The target is a type II toxin-antitoxin system toxin of the RelE/ParE family, from Gammaproteobacteria, and the starting design is a 92-residue minibinder against it.

Target sequence, possibly one domain of the protein: MGNQSTTIRITKTFDNTVDSAISHLALYTNEDDVIDRVIALINHFETHVLDNPYIYSRCIELTQLGVASVREFNYDGFRILYEVQKNRDDSLTIEVLLLLLQNQSIQNQLIEHCLLYK

Starting binder: SLVEKAREIVDAVIEEFPEEASRFSEEDLFYFMLVVLAPAEEEGYDLDDLEASFDENGLLVVRVGGIEMSLDPDDEESAEAFKEQAEKIMAQ

Modelled complex:
Amino acid sequence: MGNQSTTIRITKTFDNTVDSAISHLALYTNEDDVIDRVIALINHFETHVLDNPYIYSRCIELTQLGVASVREFNYDGFRILYEVQKNRDDSLTIEVLLLLLQNQSIQNQLIEHCLLYK
Amino acid sequence: SLVEKAREIVDAVIEEFPEEASRFSEEDLFYFMLVVLAPAEEEGYDLDDLEASFDENGLLVVRVGGIEMSLDPDDEESAEAFKEQAEKIMAQ
Repeated sequence: MGNQSTTIRITKTFDNTVDSAISHLALYTNEDDVIDRVIALINHFETHVLDNPYIYSRCIELTQLGVASVREFNYDGFRILYEVQKNRDDSLTIEVLLLLLQNQSIQNQLIEHCLLYK
Repeated sequence: SLVEKAREIVDAVIEEFPEEASRFSEEDLFYFMLVVLAPAEEEGYDLDDLEASFDENGLLVVRVGGIEMSLDPDDEESAEAFKEQAEKIMAQ
């Protein structure tokens, strides 16, 4: 664990869902405050997931659909979906997939950001 | 001590929810609880306010202060991660 290299890879889809979440929340509050919340979220996520990538539970919605590889980090009303991939040299890559608000449907976000918007 | 508190809470969870808890080893419940309690104590949260329950999917969900953590009975990688971290806590 301590000598194992771990890196984070941000996907294009995640970037798109970040933009979508900021646009949505900015309808209800100051956009700079929303951006600050999202920056804090991402920093908090990166710090904690690099320290302990497996302690966050698997995403139940995806597990029930047969996808057991996706884990979920919850913070400040946000959900970050990610995967942990073990590389050939035993290092870990954390692939960051989606940002969701807690009340958002994963299915709709997958359709909007993964199937229709590349 | 934190170890004694973790054991006390695990014993209470097993007593209150014997069927749901049977999906977990007592050892895994202890490691998980210790990993939850250590940061809660560091933050100064009242450990007597800890709430534990099982959700509709059989996950143990624990809340204390601002901390919410879940233990999935079908997730061996998570259980191993909790064991590793619990061992570090006990070694200090």

Every structure and binding outcome here is predicted by computer, and none has been measured.

The binder's fourth helix and third strand lie against target Y54 and I55. Nearby, binder D72, D75 and E77 form salt bridges with target R58 and R71, while binder L59 and N57 reach target I60 and Q64. Each design makes one swap in the running best, which is initially the starting binder.

Binder A81, in the fourth helix, rests against target Y54. Does A81V leave the target bound more firmly in the prediction?

Result: No, less firmly, and the model finds no convincing way to dock the binder. Valine's branched side chain may be too bulky for this spot.

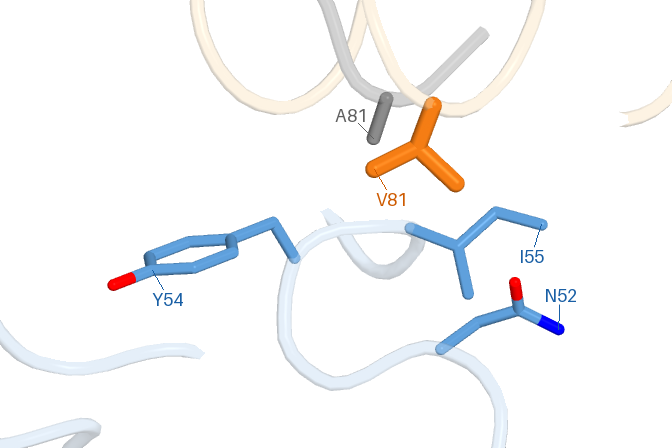
A81V near target N52, Y54 and I55, with the old side chain in gray, the new one in orange and target residues in blue. These views use one predicted model apiece and draw its polar contacts as dashes; the text goes by what most predictions agree on, which may be fewer bonds.

Binder M69, on the third strand, lies against target I55. Does M69E leave the predicted affinity intact?

Result: No, predicted affinity drops, and no reliable complex emerges. Putting a charge against isoleucine probably spoils a hydrophobic contact.

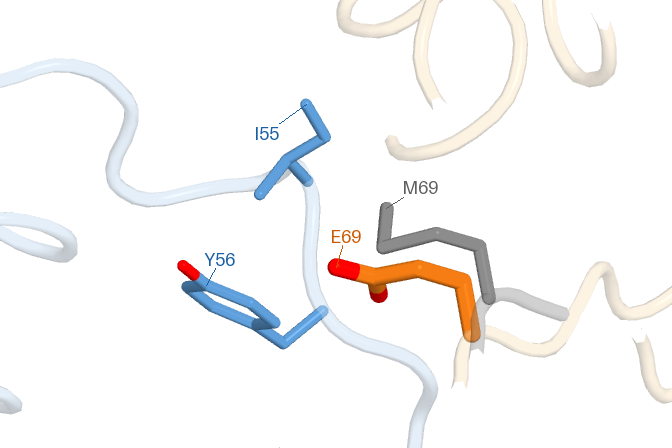
M69E beside target I55 and Y56.

Binder S78, in the fourth helix, only grazes target Y54, I55 and R71. For predicted binding, is S78R an upgrade or a downgrade?

Result: A downgrade, with the binder's placement now uncertain. A long, positive side chain could crowd this space and repel target R71.

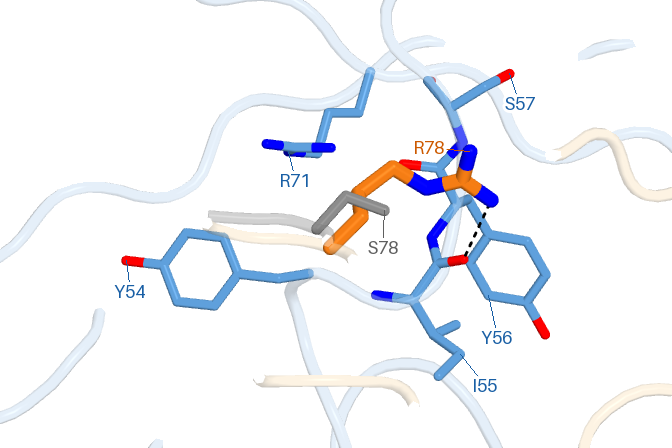
S78R with target Y54, I55, Y56, S57 and R71.

Binder L59, on the second strand, sits against target I60. If L59F were the only difference, would modelled binding remain the same?

Result: Yes, about the same. Phenylalanine keeps that contact and also reaches target S57. Either hydrophobic side chain seems to serve, and leucine stays.

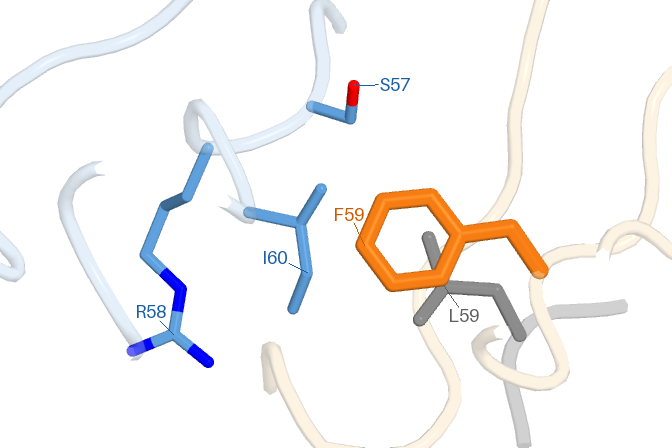
L59F near target S57, R58 and I60.

Binder N57, in a loop, hydrogen-bonds to target Q64. What would you expect from N57S?

Result: Expect roughly unchanged binding. Serine gives up the hydrogen bond and settles against target I60, which suggests that the bond is dispensable. The running best is still the starting design.

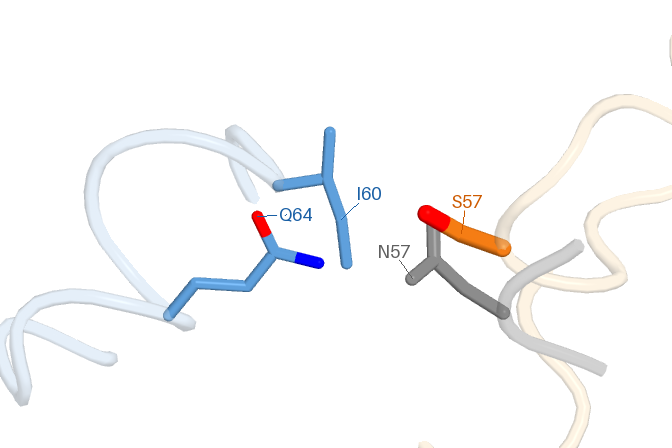
N57S alongside target I60 and Q64.

Binder P39, in the third helix, has no lasting contact with the target. Is P39I predicted to hold the target more firmly?

Result: Yes, far more firmly, and it becomes the running best. The isoleucine itself only brushes target H48 and I55, but its neighbors engage. Binder E43 now leans on target H44 and hydrogen-bonds to H48, and binder Y45 hydrogen-bonds to target Y75. Proline lacks the backbone NH that a helix uses for hydrogen bonding, so replacing it may let this stretch settle against the target.

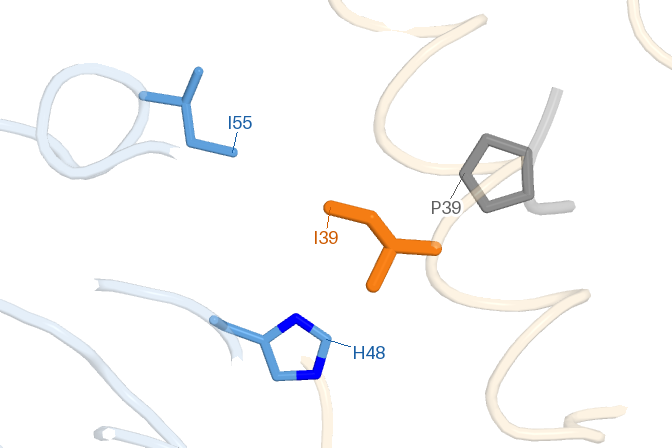
P39I near target H48 and I55.

In the new running best, binder M69 touches both target I55 and Y56. Does predicted affinity survive M69W intact?

Result: No, it drops. Tryptophan touches Y56 but loses I55. Binder E68 gains a backbone hydrogen bond to target N74, and binder E43 shifts its packing from target H44 to H48, while binder Y45 loses its bond to target Y75. Given the glutamate result too, this site seems to need a side chain that is both hydrophobic and slender.

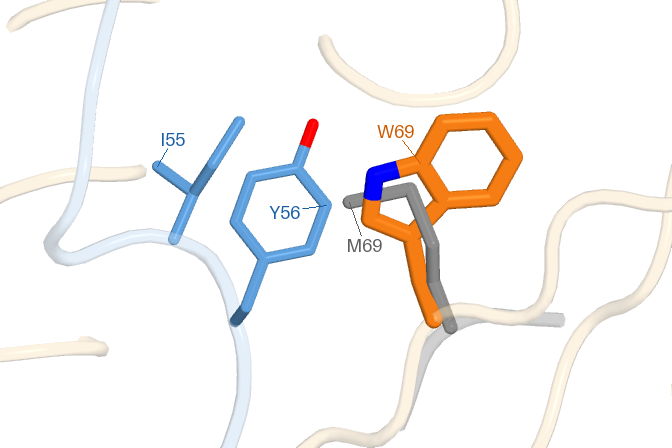
M69W beside target I55 and Y56.

Binder S78 now lightly touches target Y54 and R71. Is S78N a predicted upgrade or downgrade?

Result: Neither, it is a sideways move and is not kept. Asparagine hydrogen-bonds to the backbone of target Y54 and I55. Binder I39 gains packing on target H48 and binder A81 a backbone bond to target N52, but binder E68 loses a bond to target Q102. A compact, neutral side chain apparently fits where arginine does not.

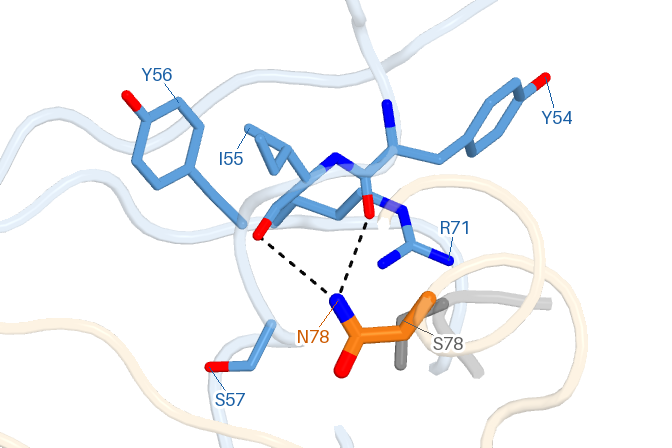
S78N with target Y54, I55, Y56, S57 and R71.

Binder D75, in a loop, lies against target R58 and forms salt bridges with both R58 and R71. With D75E as the only difference, would computed binding remain the same?

Result: No, it would decrease. Glutamate keeps all those contacts, but neighboring binder D74 loses its backbone hydrogen bond to target R58. The extra carbon may push the loop out of position even though the charge is unchanged.

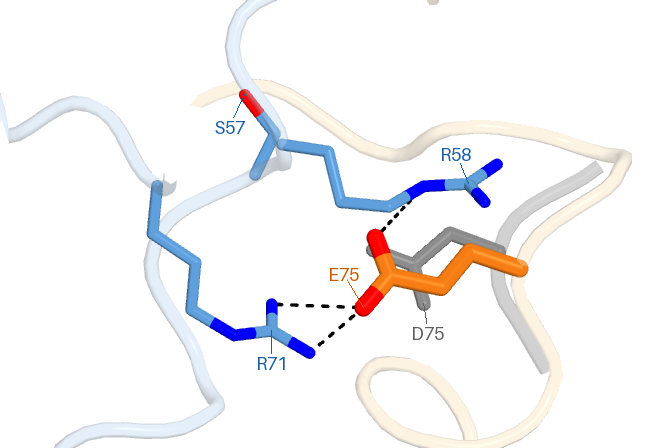
D75E near target S57, R58 and R71.

Binder S53, on the first strand, makes no regular contact with the target. What should we expect from S53E?

Result: Expect about the same binding. Glutamate finds no partner on the target either, which probably explains why it matters so little. Serine stays.

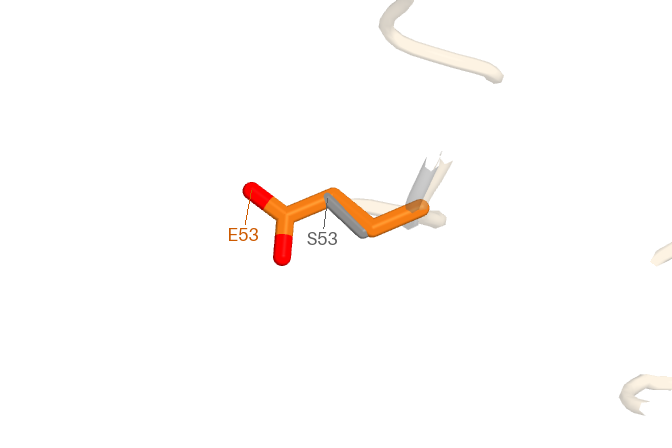
S53E, with no target residue close enough to be drawn.

In the running best, binder N57 touches target I60 as well as hydrogen-bonding to Q64. Does N57H give a firmer predicted grip?

Result: No, just as firm, so asparagine remains. Histidine makes both contacts, and its polar ring seems a fair substitute for the amide.

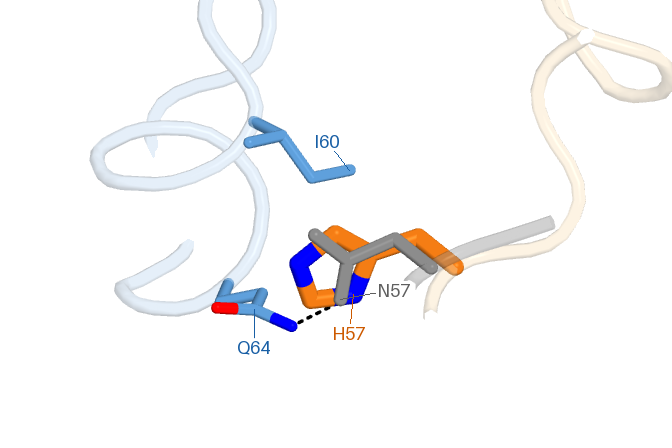
N57H alongside target I60 and Q64.

Does N57I, replacing that same link to target I60 and Q64, leave the modelled affinity intact?

Result: No, modelled affinity falls. Isoleucine touches I60 but cannot hydrogen-bond to Q64, and binder Q85 loses a bond to target N52. Serine did without the Q64 bond at no evident cost, so the trouble more likely lies in putting a branched, hydrophobic side chain in this loop.

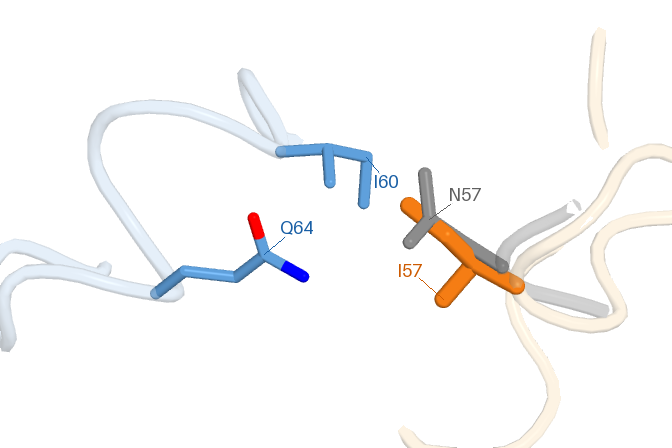
N57I alongside target I60 and Q64.

Binder E77, in the fourth helix, rests on target Y54 and forms a salt bridge with R71. Does the prediction make E77D an upgrade or a downgrade?

Result: Neither, and glutamate stays. The shorter aspartate hardly reaches either partner, so these contacts may contribute little, perhaps because binder D75 also pairs with target R71.

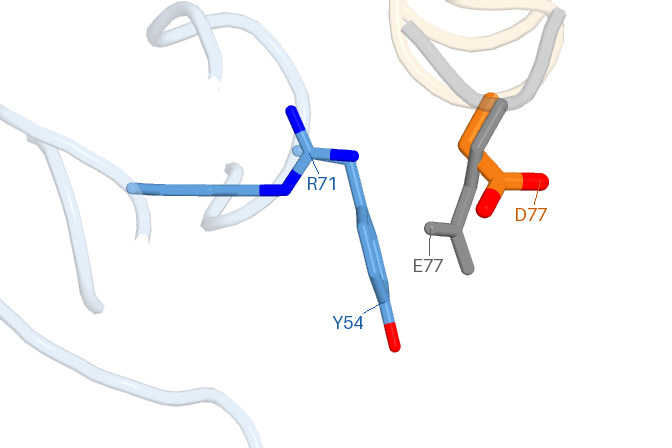
E77D near target Y54 and R71.

Binder E43, in the third helix, leans on target H44 and hydrogen-bonds to H48. If E43L were the only change, would predicted binding hold steady?

Result: Yes, roughly, and the swap is not kept. Leucine retains only the H44 contact. Binder I39 gains packing on target H48, and binder A81 gains contacts with target N52 and I55. Meanwhile, binder N57 leaves target I60 and binder Q85 loses its bond to target N52. The gains and losses may cancel.

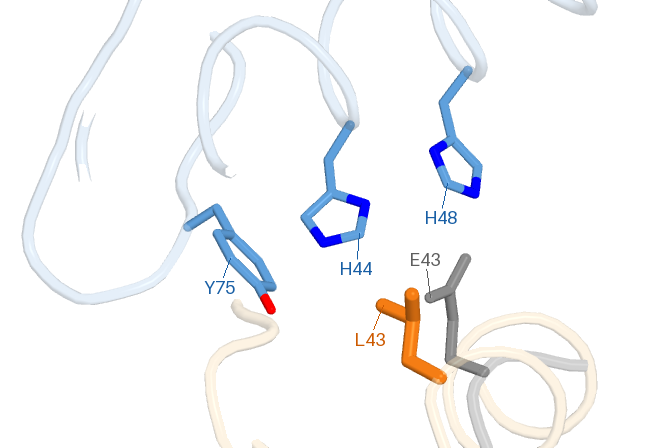
E43L with target H44, H48 and Y75.

What would you expect if E43S replaced that same glutamate, with its contacts to target H44 and H48?

Result: Expect stronger binding, probably, and this becomes the running best. Serine scarcely touches either histidine, while binder I39 packs against target H48 and binder N57 leaves target I60. Both shifts also occur with leucine, so the contacts don't explain the gain. A small side chain may simply let the helix sit more comfortably.

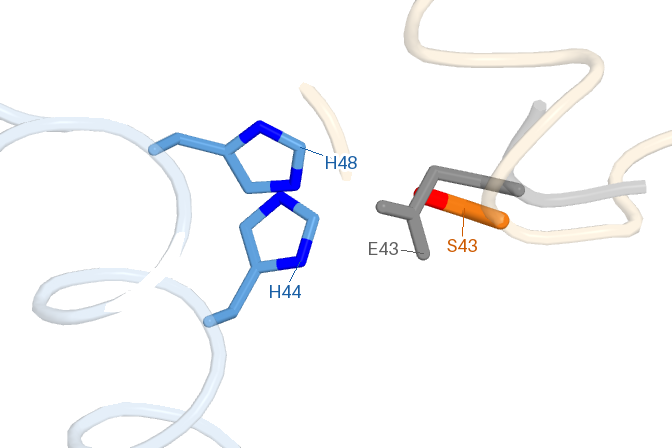
E43S near target H44 and H48.

Binder E68, on the third strand, lies against target N74. Is the target predicted to be held more firmly with E68S?

Result: No, less firmly. Serine makes only faint contact with N74, and binder I39 loses its packing on target H48. The longer side chain may help seat this strand.

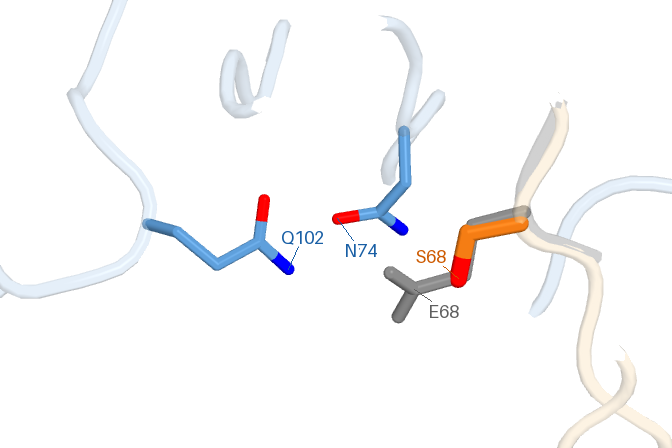
E68S near target N74 and Q102.

Binder G66, in a loop, makes a backbone-to-backbone hydrogen bond with target D76. Does G66N leave the predicted affinity intact?

Result: No, predicted affinity actually increases, and the swap is kept. Asparagine preserves the backbone bond and adds packing against target Y75 and D76. It tolerates many of the turn shapes that glycine adopts, so it plausibly adds contact without disturbing the loop.

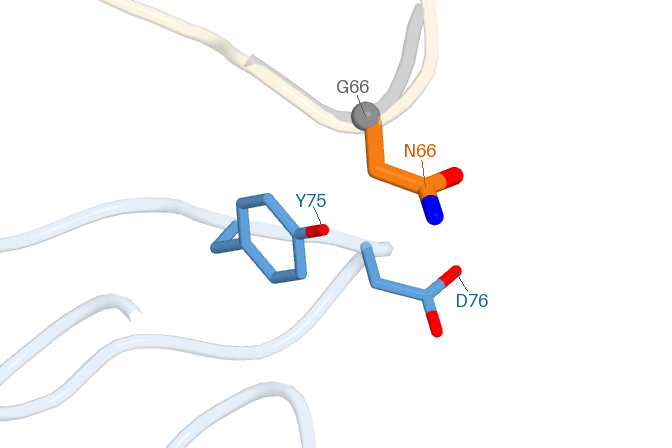
G66N beside target Y75 and D76.

The best design overall is P39I+E43S+G66N. It is predicted to bind far better than the start, with a confidently modelled interface.

Final binder: SLVEKAREIVDAVIEEFPEEASRFSEEDLFYFMLVVLAIAEESGYDLDDLEASFDENGLLVVRVGNIEMSLDPDDEESAEAFKEQAEKIMAQ

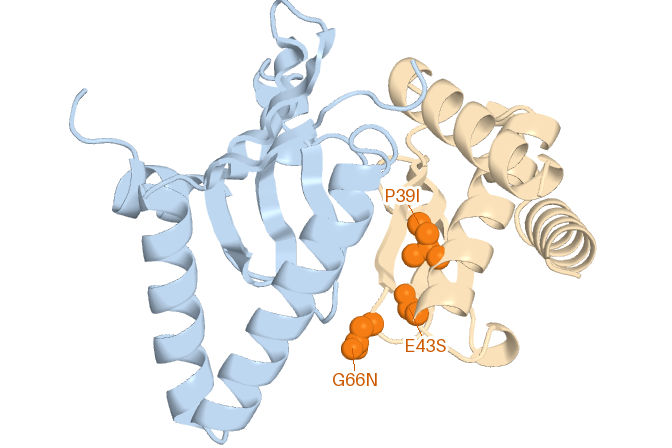
The whole final complex, with the target in pale blue, the binder in pale orange and the side chains that differ from the start as orange spheres.

The predictions favor a binder that covers target Y54, I55 and Y56 with closely fitted hydrophobic side chains: methionine at 69 and alanine at 81, with binder F82 alongside, though that position is untested. Target R58 and R71 are met by acidic residues, with aspartate preferred at binder position 75 and either acid acceptable at 77.

Near target H44 and H48, the models favor isoleucine over proline at binder position 39, the largest gain seen, and a small serine at 43. Along target N74, Y75 and D76, they favor asparagine at binder position 66 and glutamate at 68, with binder I67 and Y45 also contacting target Y75. There is more freedom near target I60 and Q64, where binder position 59 accepts leucine or phenylalanine and 57 accepts each polar residue tried. Serine or asparagine serves at binder position 78.

The binder swaps that the predictions disfavor are valine at 81, glutamate or tryptophan at 69, arginine at 78, isoleucine at 57, a longer acid at 75 and trimming 68 to serine.